Side-chain swaps in a minibinder against an OmpH family protein

The target is the OmpH family outer membrane protein from Allomuricauda aurea.

Target sequence: MNGKIIYSVFGAIAVGAFWWLSTFFTPKTTVAVVDSQKVLEGYQGFKEARDAYEIRIEELTKVFNDRRKIFETKKREHEVLKPERSPEQHAQQEENLSKMQQELIVLGTQLEEQSAKEEEKLLKGVYNKINDFMGRYGKEKGYDVILGANGQGNVMYTDHGTDVTDEVLKALNKEYVNGI

Starting binder: QRFFFFSFFDGGSRRYFRALLKRAKKDPRARREAKEAAKALLEEYKGDRFLRRFLEFALAMLDLRDS

A model of the two together, with the target as the first chain:
């Protein structure tokens, strides 16, 4: 073999071995991805916040629902009794029904506003807990970034080793059960 | 199928429907659209009792504004 050919072959092997070894020492950014919707829907703290909100809304709307049933009953009775009433009696009853309807609209509008404010407060509390947990979880696991995939194209691909949704959700719920 | 309507991560859907309900206070076309949307959501998401209660109350208010 020509000595120049032998040195060229060993040179190529040495360069290839160096490139192979250098891949083990390159800095890496450690990224994790979660399915944001799956984390929220599976979080026990969210489920319990929705249950508490529903009980609260049922309590707030009881008076409205009871009064609405009375209004609907009186409205049906008015239609049945219409042939038996004078024009004056008919007009008075329509005015009474109109007042009842307006009072219901005012009450229902107030309940809509109150329920929206209570919902926002409860959801804000849930998001704060999830965000606080994600900060601690990322630090503990050594992630530089945790991306929330929202299903709208902000994360278009992840491999199975990068998707930590199930692990995160399990750890999040364990923290919730333990009272942290 | 998703039963996920009232989440912070999907708050856009909630804000959209509440905006439609707000328009429905004064606009009969928006009321009809809101009623149809609410009925479709009730059928699609039968297993979400929290969404069901919200939509049933919304339908009651839409009916009152039509009477």
């Amino acid at each position: 073999m020509n000595g120049k050919i032998i040195y060229s072959v060993f040179g190529a092997i040495a360069v290839g071995a160096f490139w192979w070894l250098s891949t083990f020492f390159t800095p890496k950014t450690t990224v994790a991805v979660v399915d944001s919707q799956k984390v929220l829907e599976g979080y026990q703290g969210f489920k319990e916040a929705r249950d508490a909100y529903e009980i609260r809304i049922e309590e707030l709307t009881k008076v409205f629902n009871d009064r609405r049933k009375i209004f609907e009953t009186k409205k049906r009775e008015h239609e049945v009794l219409k042939p038996e009433r004078s024009p004056e009696q008919h007009a008075q009853q329509e005015e009474n029904l109109s007042k009842m309807q307006q009072e219901l609209i005012v009450l229902g509008t107030q309940l809509e506003e109150q329920s929206a404010k209570e919902e926002e407060k409860l959801l804000k509390g849930v998001y704060n807990k999830i965000n606080d947990f994600m900060g601690r979880y990322g630090k503990e696991k050594g992630y530089d970034v945790i991306l929330g995939a929202n299903g709208q194209g902000n994360v278009m691909y992840t491999d199975h080793g990068t998707d930590v949704t199930d692990e995160v959700l399990k750890a999040l719920n364990k923290e919730y059960v333990n009272g942290i | 199928q998703r039963f996920f309507f009232f989440s912070f991560f999907d708050g856009g859907s909630r804000r959209y429907f509440r905006a439609l309900l707000k328009r429905a206070k004064k606009d009969p076309r928006a009321r009809r659209e809101a009623k149809e949307a609410a009925k479709a959501l009730l059928e699609e998401y039968k297993g979400d009792r929290f969404l069901r209660r919200f939509l049933e109350f919304a339908l009651a208010m839409l009916d009152l504004r039509d009477s």

All structures and binding outcomes here are computed, not measured.

The first candidate puts tyrosine in place of both Phe9 and Phe57 of the binder. Phe9, in a loop, rests on the target's Ser36, Leu40 and Tyr127, and Phe57, in helix 3, on its Phe64, Gly108 and Glu112. It would seem that these swaps leave predicted affinity lower than in the parent, the best design so far. The tyrosines hydrogen-bond to target Arg50 and the Gly108 backbone, but the binder shifts, so accommodating the hydroxyls may cost more than they repay.

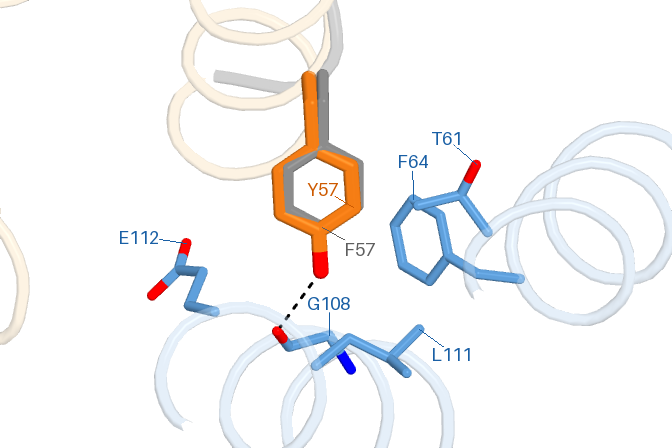
Tyrosine in place of Phe57 near target Phe64 and Gly108, with the old side chain gray, the new one orange and target residues blue. Each close-up shows one of several predicted models, with close polar atoms joined by dashes; only those that persist from model to model count as bonds in the text.

Back on the starting design, tyrosine in place of Phe57 comes with histidine in place of Phe50, a helix 3 ring lying against target Arg50 and Glu54. Where these swaps are made, modelled affinity slips. Both new residues form hydrogen bonds, yet the binder moves and its Arg49 loses a salt bridge to target Asp51. Tyr57 is a shared suspect, though never tested alone.

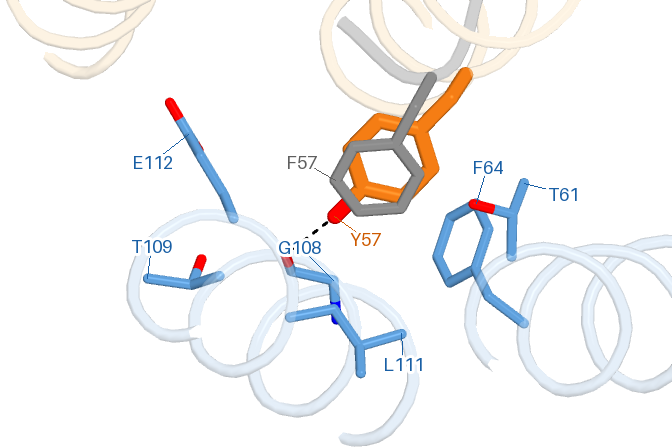
Tyrosine in place of Phe57, with target Thr61, Phe64 and Gly108.

Next come methionine in place of Lys25, alanine in place of Arg49 and tyrosine in place of Phe50. Lys25, in helix 1, only grazes target Thr109 and Glu112. The trio is expected to weaken the complex. Tyr50 keeps the old ring's contacts and adds target Tyr53, but Ala49 cannot pair with Asp51, which may outweigh that gain.

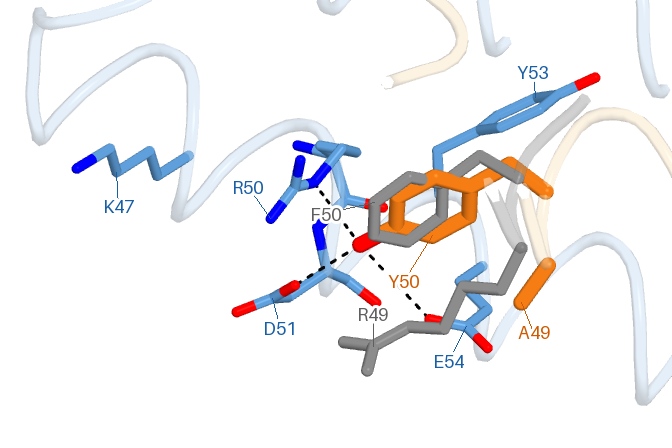
Tyrosine in place of Phe50 and alanine in place of Arg49, near target Arg50, Asp51 and Glu54.

Three loop swaps put methionine in place of Gln1, glycine in place of Phe4 and leucine in place of Phe9. Of the old residues, only Phe9 holds the target steadily. This variant's predicted binding is stronger than the parent's, and it becomes the parent. The new residues hardly meet the target, but the binder resettles: its Phe6 reaches target Leu122, while its Lys25 and Arg49 pair with Glu113 and Glu58. The benefit is probably indirect and belongs to the set.

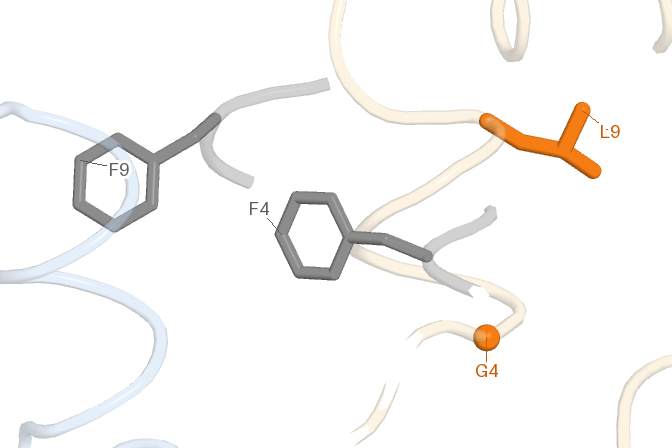
Leucine in place of Phe9 and glycine in place of Phe4, with the old binder laid onto the new pose.

On this parent, tyrosine goes in place of Phe5, and lysine in place of both Phe50 and Leu64. Phe5, in the loop, touches target Glu119; Phe50 now covers target Tyr53, Glu54, Ile57 and Glu58; and Leu64, in helix 3, sits among target Phe64, Phe71 and Leu104. Against the parent, the candidate is predicted to lose heavily on binding. It docks differently, with Lys64 disengaged, plausibly because charges suit these largely nonpolar contacts poorly.

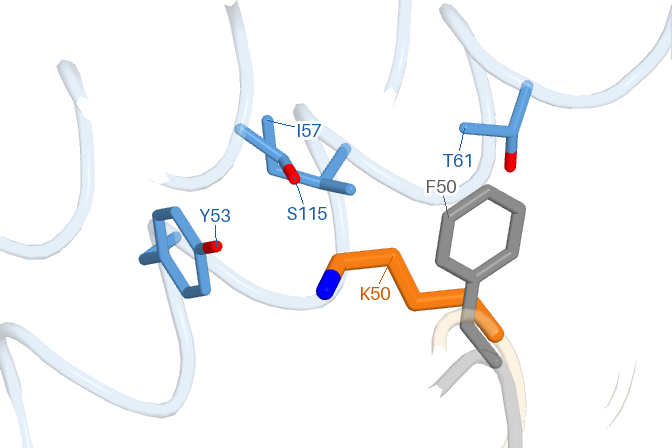
Lysine in place of Phe50 near target Ile57 and Thr61, with the old binder laid onto the new pose.

Another candidate has isoleucine in place of Arg2, a loop residue with no lasting partner, and tyrosine in place of Arg65, which bonds from helix 3 to target Thr109 and Glu112. The pair would seem to leave computed affinity lower. Tyr65 leans on target Ile105 instead, apparently a poor trade for a hydrogen bond and a salt bridge.

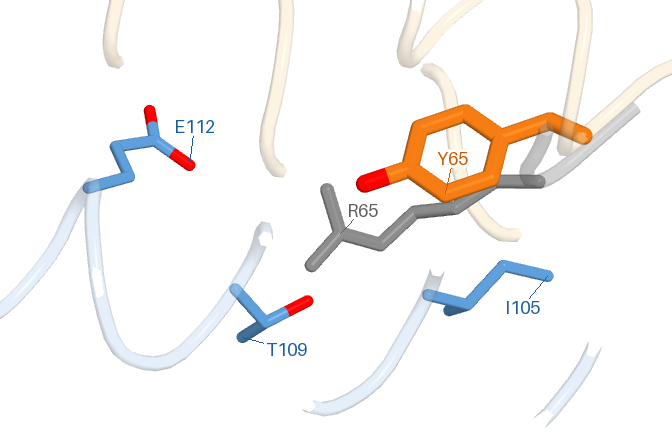
Tyrosine in place of Arg65, with target Ile105, Thr109 and Glu112.

Valine in place of Arg18 comes with arginine in place of Met61. From helix 1, Arg18 engages target Ser115, Ala116 and Glu119; from helix 3, Met61 covers target Phe64, Ile105, Gly108 and Glu112. With these swaps, predicted affinity falls sharply. Val18 loses hold of the target, and Arg61 gives up Ile105. A missing salt bridge and a charge on a greasy patch could both contribute.

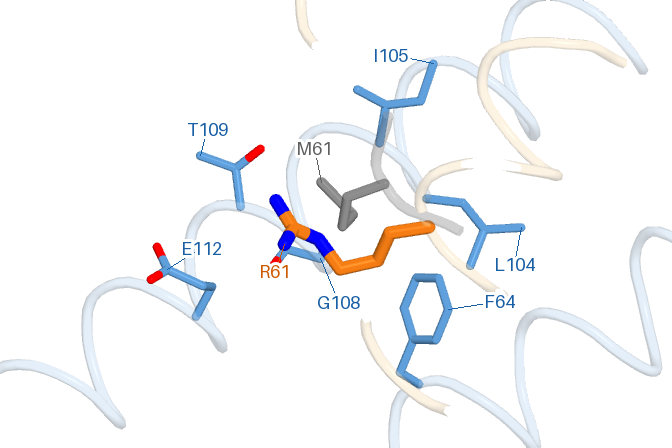
Arginine in place of Met61, with target Phe64, Ile105 and Glu112.

The next swaps are methionine in place of Arg18, histidine in place of Lys25 and glycine in place of Ala60. The first two old residues pair with target Glu119 and Glu113, and Ala60 touches target Arg68. These changes are expected to loosen the complex. Both salt bridges go, a likely cost, and Gly60 only brushes Arg68; glycine may also soften helix 3.

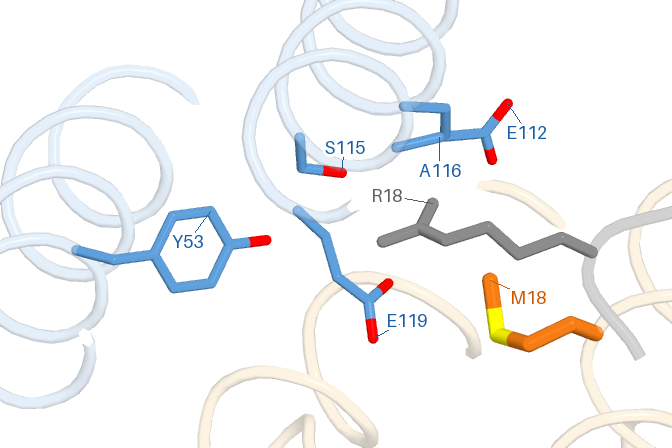
Methionine in place of Arg18, with target Ser115, Ala116 and Glu119.

Leucine in place of Phe50 is combined with lysine in place of Phe57, whose ring now lies on target Phe64, Gly108, Leu111 and Glu112. This variant's modelled binding is far weaker than the parent's. Lys57 forms a salt bridge with Glu112 but leaves Phe64 and Leu111, while Leu50 loses target Ile57 and Glu58. An ion pair seems no substitute for broad aromatic packing.

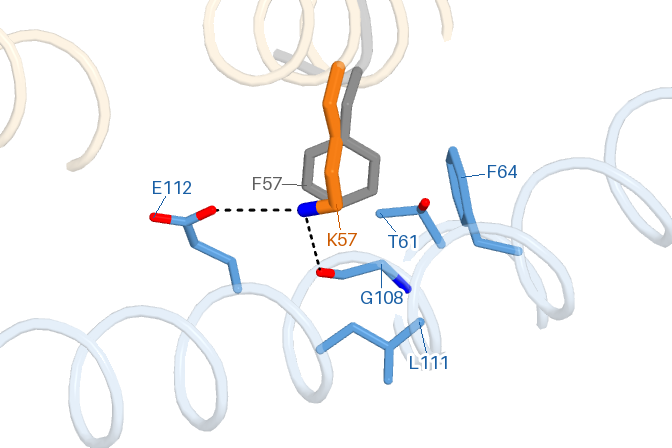
Lysine in place of Phe57, with target Phe64, Leu111 and Glu112.

Then come methionine in place of Phe6, lysine in place of Arg49 and serine in place of Ala60. The loop's Phe6 nestles among target Phe46, Arg50, Tyr53, Glu119, Leu122 and Leu123, while Arg49 and Ala60 meet target Glu58 and Arg68. Against the parent, this set likely loses on predicted binding. Met6 misses Tyr53 and Leu123, Lys49 drops the salt bridge, and Ser60 moves to target Phe64. Thinner packing and the lost pairing may both matter.

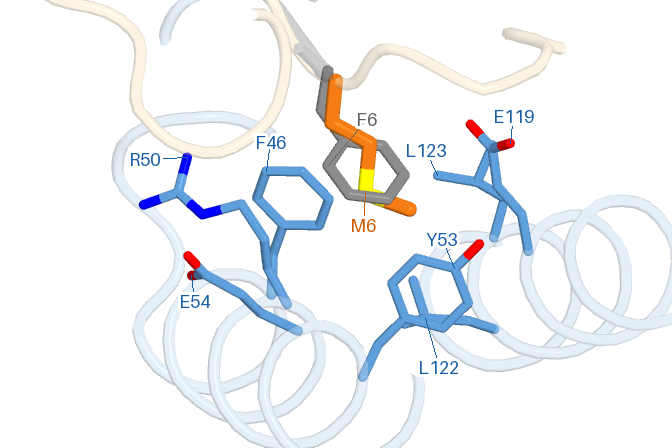
Methionine in place of Phe6, with target Phe46, Tyr53, Leu122 and Leu123.

Leucine in place of Lys25, isoleucine in place of Leu64 and phenylalanine in place of Arg65 alter the partners of target Glu113, Phe71 and Glu112, respectively. Where these swaps are made, computed affinity drops steeply. Leu25 and Phe65 cannot form salt bridges, and Ile64, though still packed, loses Phe71 and a backbone hydrogen bond to target Gln101. New contact with target Ile105 apparently cannot compensate.

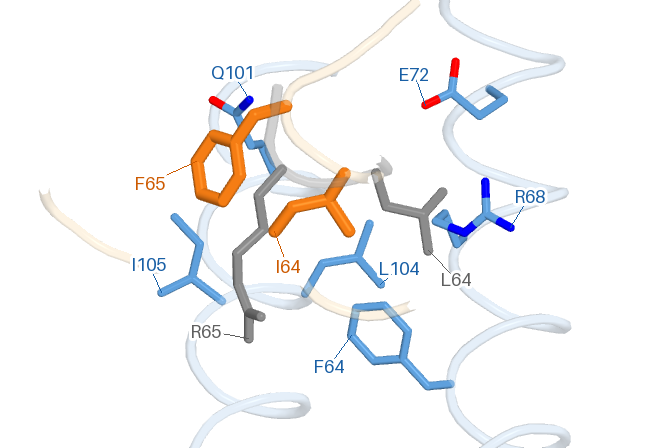
Isoleucine in place of Leu64 and phenylalanine in place of Arg65 near target Phe64, Leu104 and Ile105, with the old binder laid onto the new pose.

Phenylalanine in place of Arg18, the partner of target Glu119, accompanies glutamate in place of Met61, which lies beside target Glu112. The pair is expected to weaken the complex greatly. Phe18 finds no stable contact, and Glu61 brings a negative charge close to Glu112, probably repelling it.

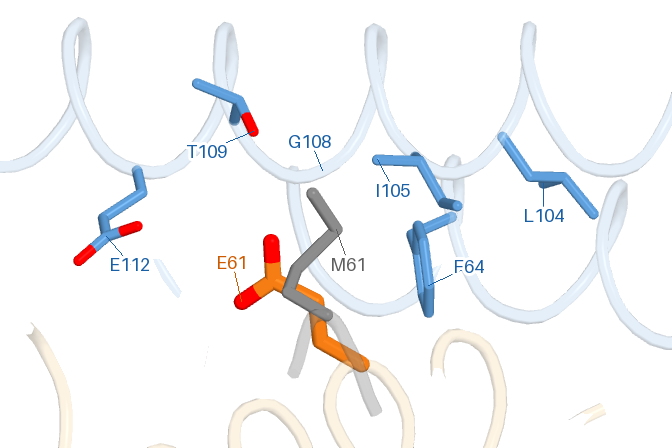
Glutamate in place of Met61, with target Phe64, Gly108 and Glu112.

Isoleucine in place of the unengaged Arg2 returns with proline in place of Arg14, another partner of target Glu119. Predicted binding for this variant is weaker than the parent's. Pro14 loses the salt bridge and may disturb helix 1; the binder also shifts, pulling its Phe6 off target Phe46, Arg50 and Leu122.

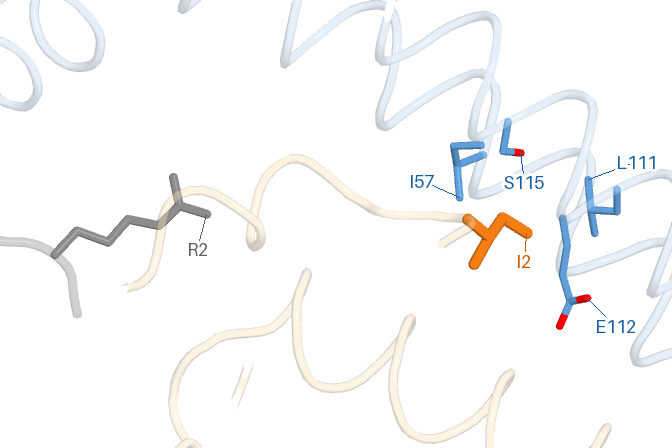
Isoleucine in place of Arg2, with target Ile57, Leu111 and Ser115 and the old binder laid onto the new pose.

Arginine goes in place of Lys25, which pairs with target Glu113, and valine in place of Arg52, a helix 3 residue without a steady partner. Against the parent, this candidate likely wins on modelled binding, and both swaps carry forward. Arg25 bridges target Glu112 and Glu113 together and lies against Thr109, while Val52 stays uninvolved. Arginine's broad charged group is the natural explanation, though the swaps are not separated.

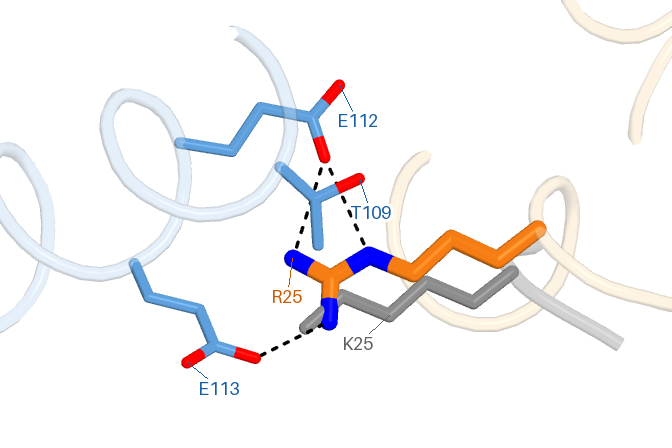
Arginine in place of Lys25, with target Thr109, Glu112 and Glu113.

On the new parent, lysine in place of that bridging Arg25 comes with alanine in place of Phe8, a loop residue now without stable contact. It would seem that this leaves predicted affinity much lower. Lys25 merely skims target Glu112, and in the shifted binder Arg14 lets go of target Glu119. That supports a role for Arg25, although Phe8 could matter indirectly.

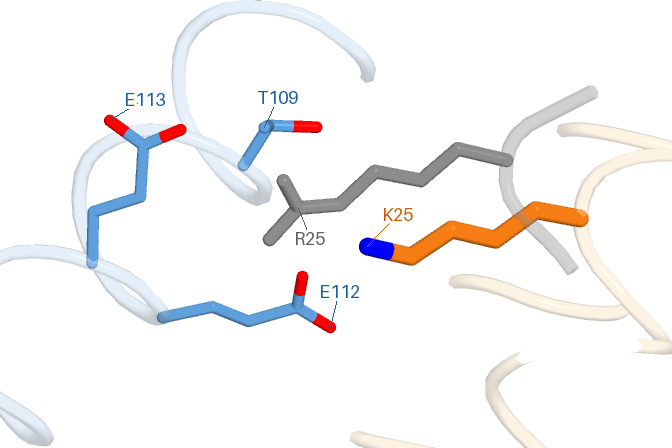
Lysine in place of Arg25, with target Thr109, Glu112 and Glu113.

Histidine in place of Phe3, leucine in place of Phe50 and phenylalanine in place of Ala58 come together. Of these, only Phe50 grips the target, at Tyr53, Glu54, Ile57 and Glu58. With these swaps, modelled affinity falls a long way. Binder Phe58 reaches target Glu112, but Leu50 again loses Ile57 and Glu58, suggesting that leucine is too small to span the patch.

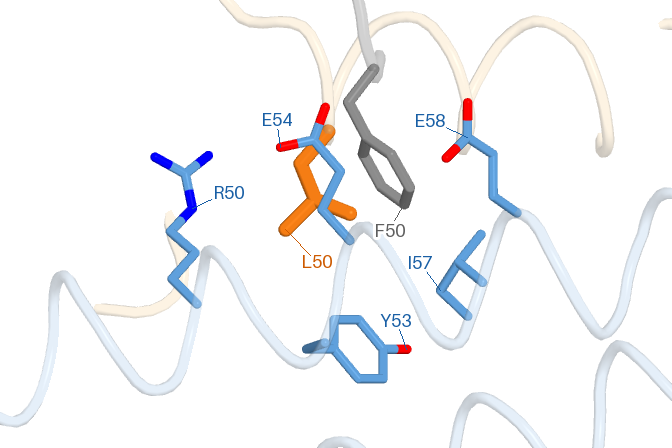
Leucine in place of Phe50, with target Tyr53, Glu54, Ile57 and Glu58.

The best design overall carries Met1, Gly4, Leu9, Arg25 and Val52. It is predicted to bind far better than the start, with a confidently modelled interface.

Final binder: MRFGFFSFLDGGSRRYFRALLKRARKDPRARREAKEAAKALLEEYKGDRFLVRFLEFALAMLDLRDS

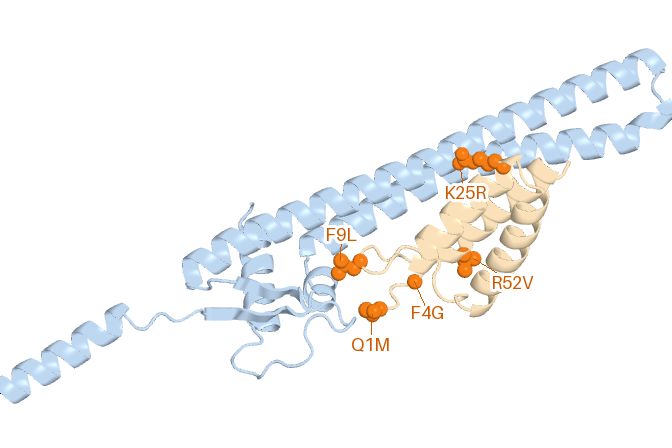
The final complex, with the target pale blue, the binder pale orange and side chains that differ from the start as orange spheres.

The predictions favor a nonpolar face on binder helix 3: Phe50 across target Tyr53 and Ile57, and Phe57, Met61 and Leu64 around target Phe64, with Ala60 against target Arg68. They also favor arginines facing the target's glutamates: binder Arg14 and Arg18 at Glu119, Arg25 at Glu112 and Glu113, Arg53 at Glu58, and Arg65 at Glu112. The loop near the N-terminus seems to influence how the binder seats.

Because the swaps come in groups, each positional preference is an inference. Still, the predictions argue against putting charges on the nonpolar face, making Phe50 or Phe57 smaller or more polar, and trading the salt-bridging arginines for uncharged side chains.